Q: The target is a Topo IIA-type catalytic domain-containing protein from Aeromicrobium: MDDEAHEYTDDDVRRILERLHILQALHDALQRWREVTDVIHSSTSEKHARGRLREFMGFDDVQAQAVMDIQVRRATAEDRERIRRDLDRMKDELAIALEQRRRRRP

The starting nanobody, numbered sequentially rather than by an antibody scheme, is: QVQLVESGGGLVQAGGSLRLSCAASGFTFRLNFMYWYRQAPGKEREWVAAILVLFGITEYADSVKGRFTISRDNAKNTVYLQMNSLKPEDTAVYYCYVNVSGQYWGQGTQVTVSA

Co-folded model of the target and the binder:
């Protein structure tokens, strides 16, 4: 299989943005982990907790759900740093994609 | 279901201004590029401007740079094209466009610039 130069389509950029959207929420929530867990712990249901996280953190439904699914082990300093590095890497990929697309009409 | 509805076209004298709107629905507005294209009679449809909605990052065709501005209002799921210093050669049907796992076009709005 030949490796051709990869071109970023609108769908490719949307997928990058979707991943960034989730990673940003995970990062933000883990930076304020005590506050997030207090909101969840004081809520009457998962639905109630997601609604409160949307208001409290400015999340949408997809982000709030991803935060509800965070494994507790990801709250360690090492795992928070790994998420930050992943976020930075995805921002770099977006920058590459946008630069390539600037040279190509939609 | 993806829908794009343009408005704001009309007749204007050279040197004038118009503002086009494109109301969008049926997809996640903020996660997409949105585009304006135009087509003059007897010519191929040509790209005019693009915006990456989330960050407000814009790009323009050389023929409109400095005269046209694309913008958006996330609360209204609407993209705008502010057209200033209009020229007769800007006369065309203007189309809003998005590619969300397929190409979607609005019905278009006529812009006519008289000398």
């Amino acid at each position: 299989m030949d490796d051709e130069a990869h071109e970023y389509t609108d769908d490719d950029v949307r997928r990058i943005l979707e991943r960034l959207h989730i990673l940003q929420a995970l990062h933000d929530a883990l930076q304020r982990w005590r506050e997030v867990t207090d909101v969840i712990h004081s809520s009457t249901s998962e639905k109630h907790a997601r609604g409160r996280l949307r208001e409290f953190m400015g999340f949408d439904d997809v982000q709030a759900q991803a935060v509800m699914d965070i494994q507790v082990r990801r709250a360690t300093a090492e795992d928070r740093e790994r998420i930050r590095r992943d976020l930075d890497r995805m921002k770099d990929e977006l920058a590459i994609a946008l630069e390539q697309r600037r040279r190509r009409r939609p | 279901q993806v829908q794009l509805v343009e408005s704001g076209g009309g007749l204007v004298q050279a040197g004038g201004s118009l503002r086009l709107s494109c109301a969008a629905s049926g997809f996640t507005f903020r996660l997409n590029f949105m585009y304006w294209y135009r087509q003059a009679p007897g010519k191929e449809r040509e790209w005019v401007a693009a915006i990456l909605v989330l960050f407000g990052i814009t790009e323009y065709a050389d023929s409109v740079k400095g005269r046209f501005t694309i913008s958006r209002d996330n609360a209204k799921n609407t993209v705008y094209l502010q057209m200033n210093s209009l020229k007769p050669e800007d006369t065309a049907v203007y189309y809003c466009y998005v590619n969300v796992s397929g190409q979607y076009w609005g019905q278009g709005t006529q812009v006519t610039v008289s000398a």

A: Every structure here, and the effect of every edit, is inferred from computer predictions rather than measured.

Q: Would you expect Tyr35→Gln, in CDR1, to help this binder engage the target?

A: No, it should greatly hinder engagement. In the parent, meaning the best design so far, Tyr35 hydrogen-bonds to the target's Asp10 and Arg101 and rests against Asp10 and Pro106. Glutamine can also form hydrogen bonds, but it probably lacks the reach and flat surface needed here. This candidate cannot be placed reliably on the target.

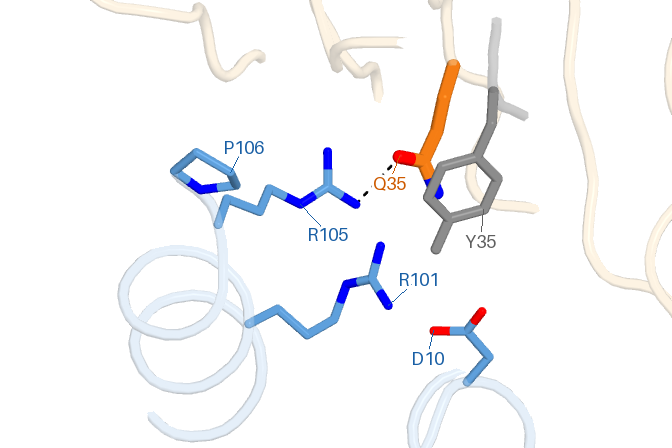
Tyr35→Gln, with the old side chain in gray, the new one in orange, and target residues Asp10, Arg101, Arg105 and Pro106 in blue. In every panel, a dashed line is a polar contact in that particular model; the text goes by what most predictions agree on, which may be fewer bonds.

Q: Is the Asn99→Ser candidate a stronger or weaker binder than the parent?

A: Weaker, by prediction. Asn99, in CDR3, lies against the target's Asp10. Serine is still polar but shorter, so it may fail to reach that residue, although the candidate's position is too uncertain to tell.

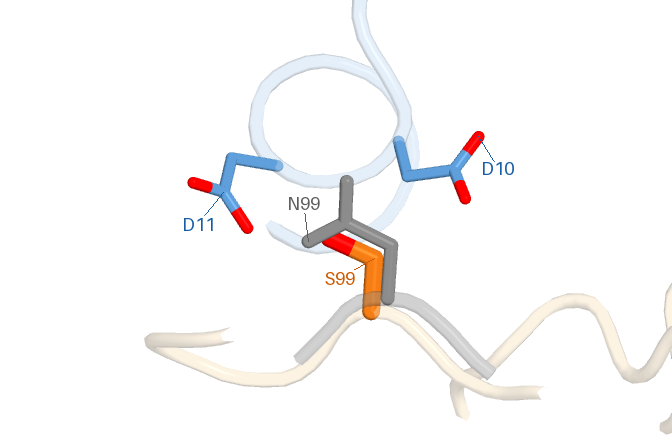
Asn99→Ser beside the target's Asp10 and Asp11.

Q: Is binding gained or reduced with Phe33→Asn?

A: Predicted binding is sharply reduced. The ring of Phe33, in CDR1, sits against the target's Asp10, Val13 and Arg101. Even charged residues have carbon segments that a ring can cover, and a small polar amide is presumably a poor substitute. No dependable binding arrangement emerges.

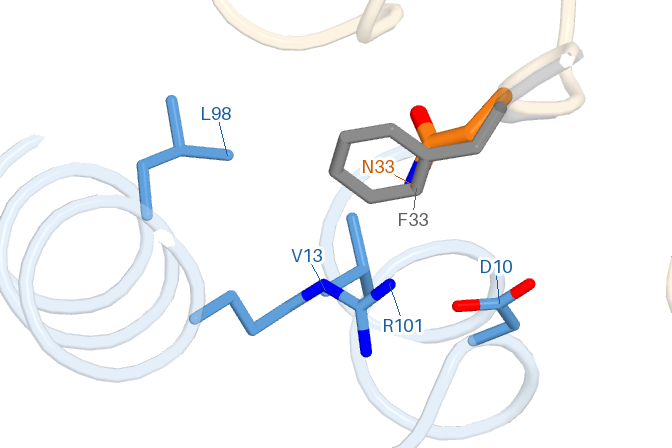
Phe33→Asn, laid onto the parent's pose, with target residues Asp10, Val13, Leu98 and Arg101.

Q: Is the Leu31→Glu candidate likely to gain or lose affinity?

A: It is expected to lose a great deal. Leu31, in CDR1, makes a hydrophobic contact with the target's Leu17. Glutamate would bring a charge to that oily surface, close to the target's equally negative Glu18. That may be why the prediction fails to settle on a complex.

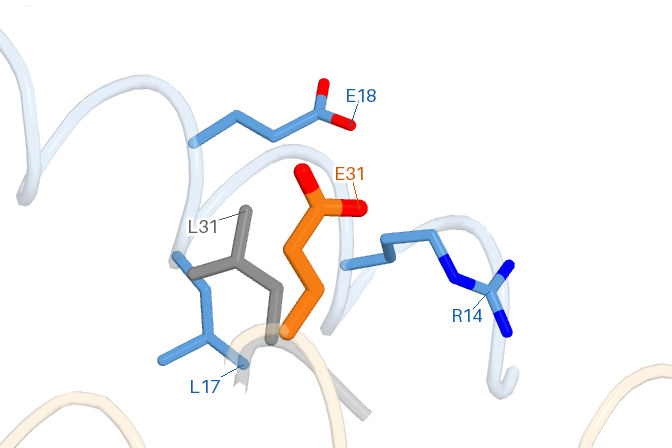
Leu31→Glu near the target's Arg14, Leu17 and Glu18.

Q: What does Phe55→Ile do to binding?

A: It impairs modelled binding. Phe55, in CDR2, leans on the target's Leu94, whereas isoleucine only grazes Leu98. The binder's Leu52 picks up a contact with target Val13, but that does not make up the difference. Both side chains are hydrophobic, so the ring's reach seems to matter.

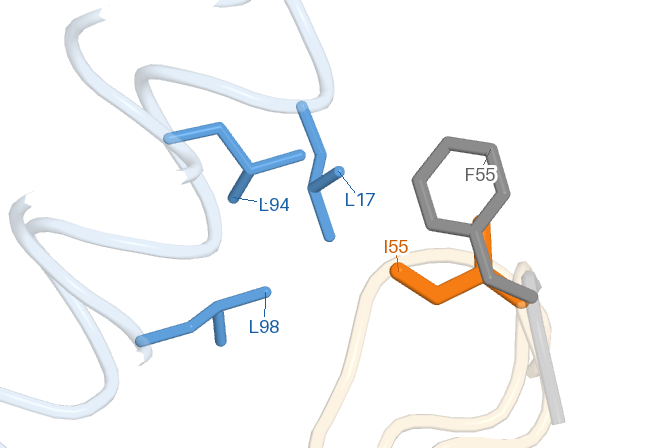
Phe55→Ile with target residues Leu17, Leu94 and Leu98.

Q: Would you expect Tyr35→Phe to help engagement?

A: No, it should hinder it severely. Phenylalanine keeps the ring but lacks the hydroxyl that bonds to the target's Asp10 and Arg101, and the binder's placement becomes uncertain. Since that group is the only difference, its hydrogen bonds look central to the interface.

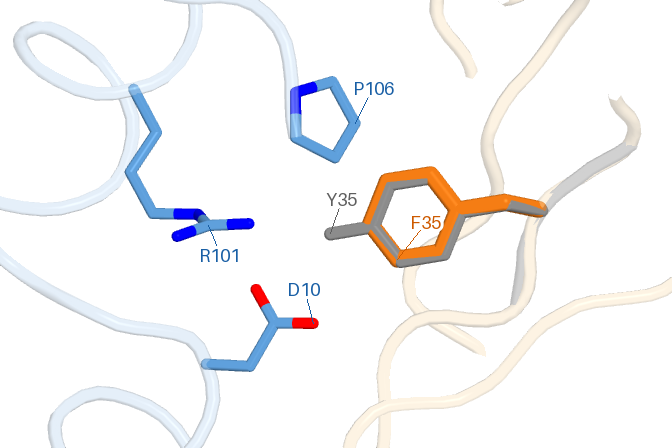
Tyr35→Phe, superimposed on the parent's pose, with the target's Asp10, Arg101 and Pro106.

Q: Does Asn99→Ile make a stronger or weaker binder?

A: A much weaker one, in the prediction. A branched hydrocarbon replaces the amide next to the target's Asp10, and no convincing complex results. Taken with the serine candidate, this suggests that both size and polarity count beside that carboxylate.

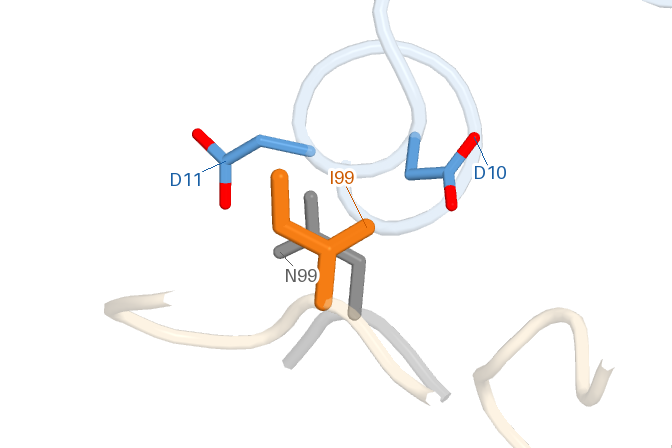
Asn99→Ile next to target residues Asp10 and Asp11.

Q: Is binding gained or reduced with Tyr35→His?

A: Reduced, as computed, and the binding geometry is unresolved. Histidine is both aromatic and polar, which may explain why it costs less than glutamine or phenylalanine. Still, it is probably too short to link the target's Asp10 and Arg101 as tyrosine does.

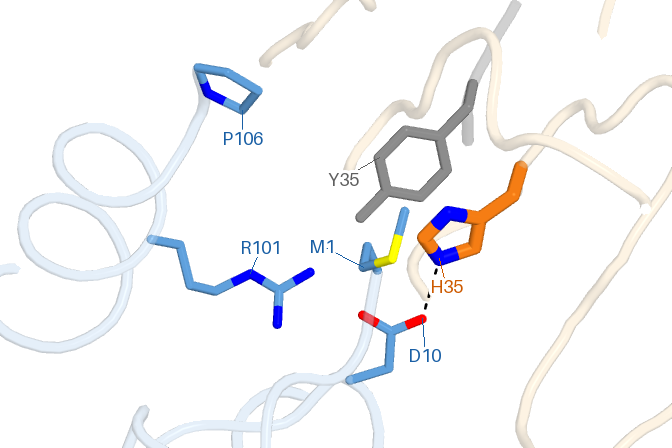
Tyr35→His with the target's Met1, Asp10, Arg101 and Pro106.

Q: Is affinity likely to rise or fall with Phe33→Gly?

A: It is predicted to fall steeply. Glycine removes the whole side chain that meets the target's Asp10, Val13 and Arg101, and the candidate finds no clear seat. It likely leaves a gap and may also loosen the backbone.

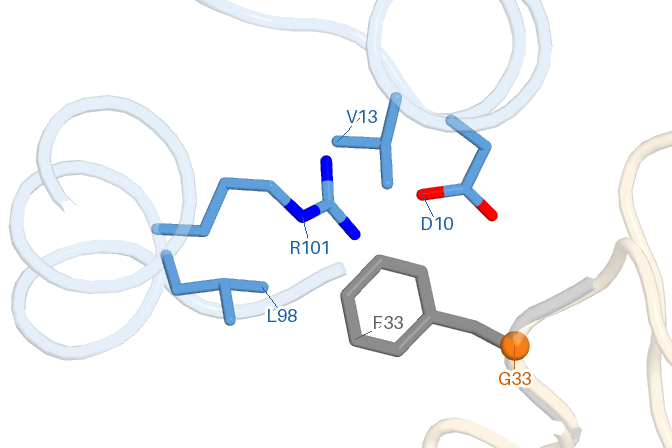
Phe33→Gly, overlaid on the parent's pose, with target residues Asp10, Val13, Leu98 and Arg101.

Q: Explain what Ile57→Val does to binding.

A: It leaves predicted binding about the same. Ile57, in CDR2, only brushes the target's Leu98, and the shorter valine makes no lasting contact. There appears to be little to lose here, and the parent keeps isoleucine.

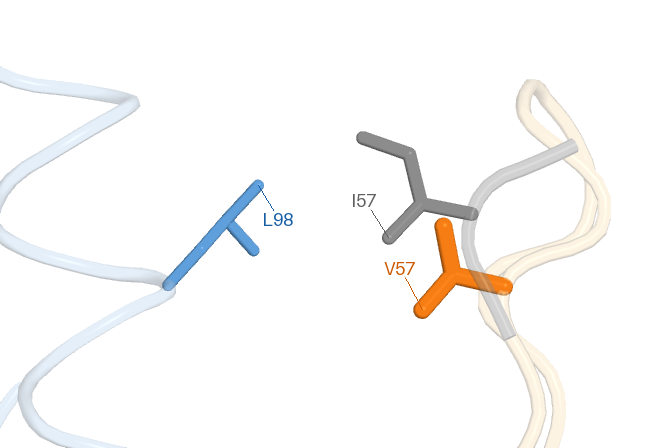
Ile57→Val and the target's Leu98.

Q: Would Val100→Ala help the binder engage?

A: No, it is expected to hinder engagement. Val100, in CDR3, has only glancing contact with the target's Asp11 and Arg14, and alanine has none that persists. Such faint contacts do not explain the loss, though valine might help shape the loop.

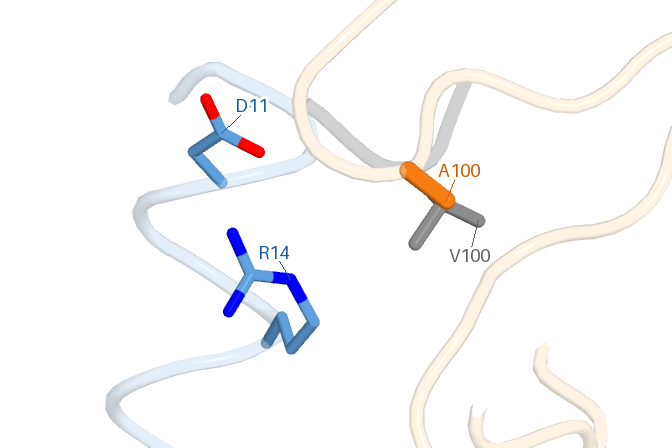
Val100→Ala near target residues Asp11 and Arg14.

Q: Is the Phe33→Trp candidate stronger or weaker than the parent?

A: Stronger, by prediction, and it becomes the new parent. Tryptophan keeps the contacts with the target's Asp10 and Arg101. The binder's Tyr35 and Glu59 now also press against Arg101, and Glu59 forms a salt bridge with it, while Asn99 loses its contact with Asp10. The larger ring may help gather these neighbours around the arginine.

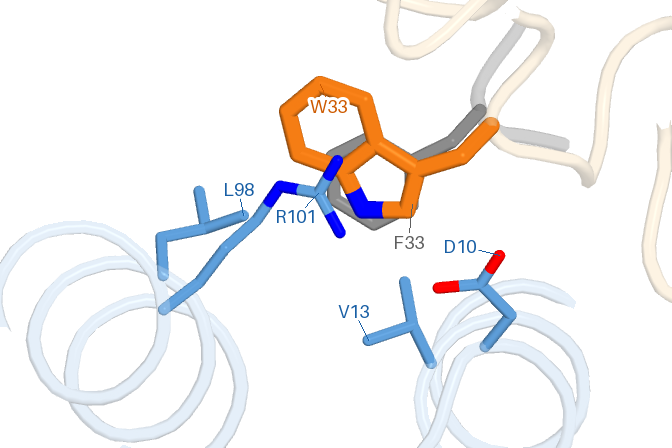
Phe33→Trp among the target's Asp10, Val13, Leu98 and Arg101.

Q: With Trp33 in place, is binding gained or reduced by Leu31→Tyr?

A: Gained, by a large predicted margin, and the edit is carried forward. In this parent, leucine touches the target's Leu17 and Glu18, while tyrosine spans Arg14, Leu17, Glu18 and His21. A broad ring with a polar tip plausibly suits this partly oily, partly charged helix face.

The binder's Arg30 also trades its hydrogen bond to His21 for a salt bridge with target Asp61. Binder Leu54 now meets His21, and Asn99 regains the target's Asp10.

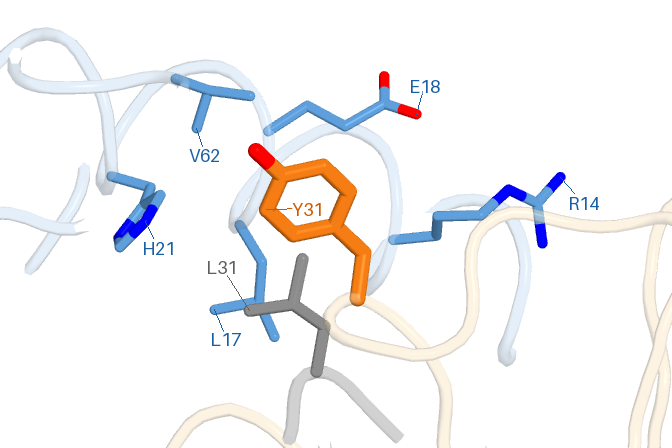
Leu31→Tyr with target residues Arg14, Leu17, Glu18, His21 and Val62.

Q: Assess whether the Arg30→Ser candidate is likely to gain or lose affinity.

A: It is expected to lose affinity. Arg30, in CDR1, forms salt bridges with Asp60 and Asp61 of the target, while short, neutral serine holds no stable contact. Losing those charge pairs is the likeliest cause, though the binder's Trp33 and Leu52 also shed hydrophobic contacts. New contacts from CDR3 to target Arg14 do not compensate.

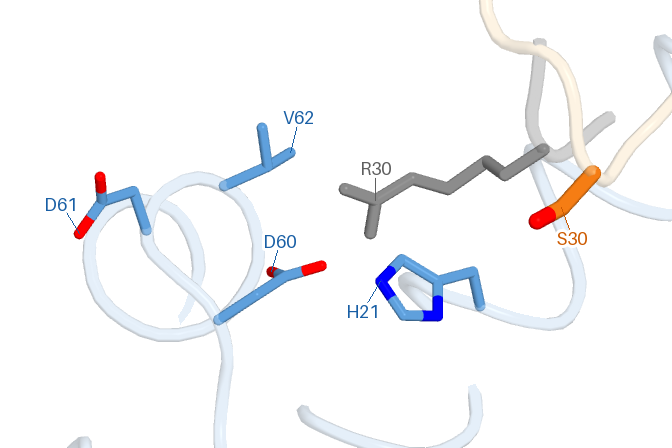
Arg30→Ser beside the target's His21, Asp60, Asp61 and Val62.

Q: What does Leu52→Ser do to binding?

A: It badly impairs modelled binding, leaving the binder without a well-defined position. Leu52, in CDR2, covers the target's Val13 and Leu17. A small polar side chain would probably leave this hydrophobic patch poorly filled.

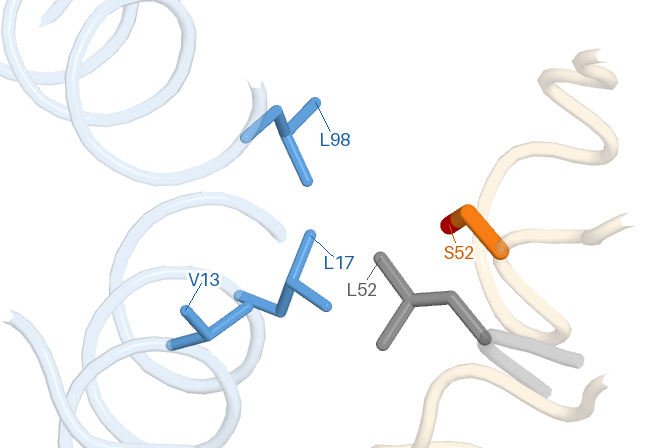
Leu52→Ser with target residues Val13, Leu17 and Leu98.

Q: Would you expect Tyr31→Trp to help engagement?

A: No, it should hinder it. Tryptophan meets the same target residues as tyrosine: Arg14, Leu17, Glu18 and His21. However, the binder's Arg30 loses its salt bridge to target Asp61, and Trp33 loses target Val13 and Leu98. The bulkier ring may shift the binder enough to outweigh a new hydrogen bond from its Ser101 to Arg14.

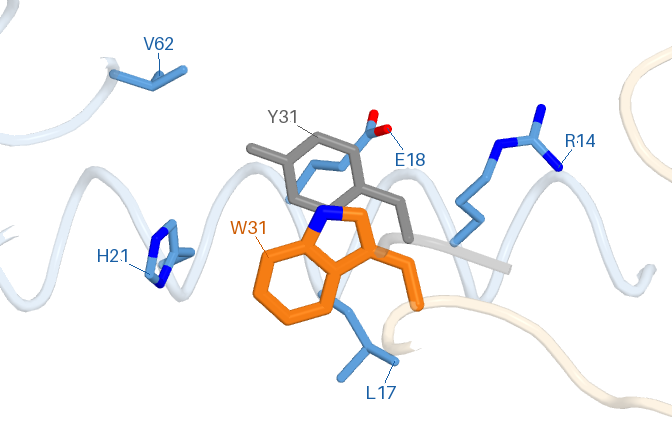
Tyr31→Trp among the target's Arg14, Leu17, Glu18, His21 and Val62.

Q: Is the Leu52→Val candidate a stronger or weaker binder?

A: Far weaker, as computed. Valine keeps the target's Leu17 but exchanges Val13 for Leu98. Contacts rearrange elsewhere too: despite some new ones, the binder's Tyr31 comes off target Arg14, and Tyr35 loses its hydrogen bond to target Asp10. Hydrophobicity alone seems insufficient, and leucine's length and shape may set how the binder sits.

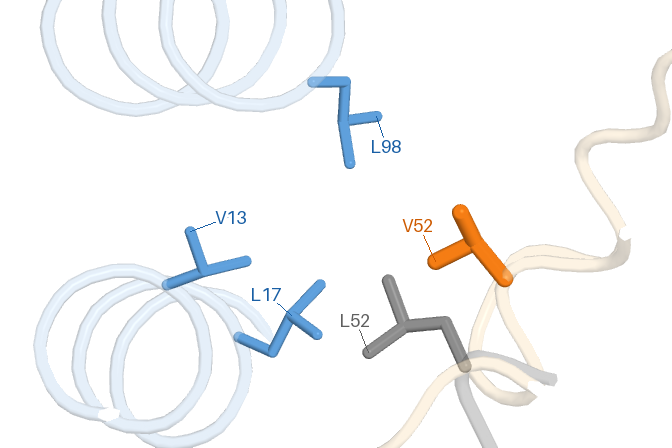
Leu52→Val near target residues Val13, Leu17 and Leu98.

Q: Is binding gained or reduced with Arg30→Asn?

A: Predicted binding is reduced. Asparagine makes no consistent contact, so the salt bridges to the target's Asp60 and Asp61 disappear. The binder's Leu54 also loses target His21, although Ser101 gains a hydrogen bond to target Arg14. As with serine, polarity apparently cannot replace a long, positively charged side chain.

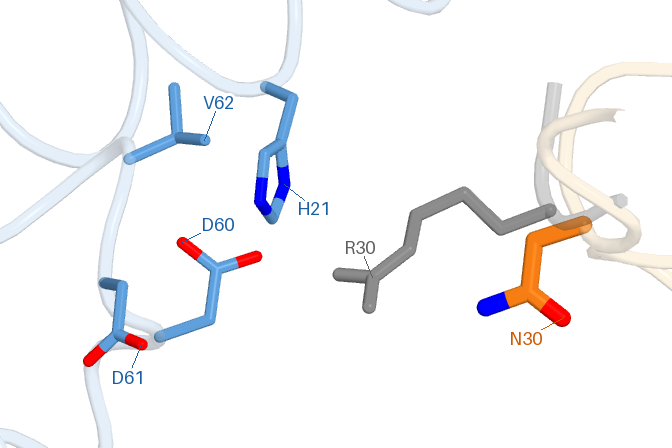
Arg30→Asn with the target's His21, Asp60, Asp61 and Val62.

Q: Which design comes out best overall?

A: The one carrying Leu31→Tyr/Phe33→Trp. It is predicted to bind far better than the starting nanobody, with moderate confidence in its interface. Its sequence is: QVQLVESGGGLVQAGGSLRLSCAASGFTFRYNWMYWYRQAPGKEREWVAAILVLFGITEYADSVKGRFTISRDNAKNTVYLQMNSLKPEDTAVYYCYVNVSGQYWGQGTQVTVSA

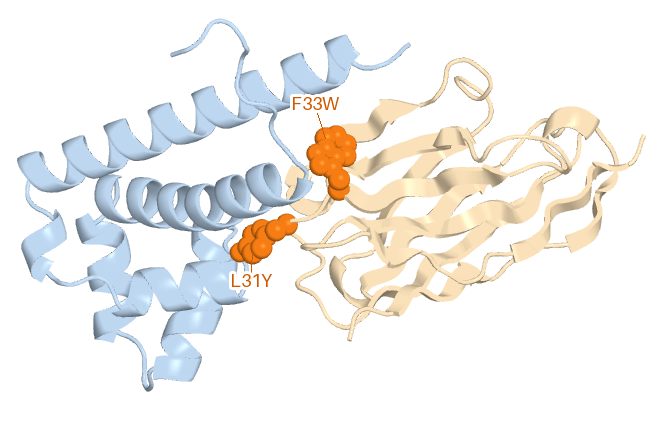
The whole final complex, with the target in pale blue, the binder in pale orange, and the Leu31→Tyr/Phe33→Trp side chains as orange spheres.

Q: What does this target want from a binder?

A: The predictions favor particular aromatic residues in CDR1. Tyr35 links the target's Asp10 and Arg101 through its hydroxyl, Trp33 covers those residues along with Val13 and Leu98, and Tyr31 lies along the helix from Arg14 to His21. In CDR2, they favor hydrophobic side chains with enough reach: Leu52 against target Val13 and Leu17, and Phe55 against Leu17 and Leu94.

Around this core, they favor Arg30 facing the target's Asp60 and Asp61, Asn99 beside its Asp10, and valine over alanine at binder position 100. The binder's Glu59 pairs with target Arg101 and Arg105, though no edit tests it.

They argue against shrinking binder positions 33 or 52, replacing Tyr35 or Asn99, putting an acid at 31, or removing the charge at 30. Extra bulk has to suit its site, since tryptophan beats phenylalanine at 33 but falls short of tyrosine at 31.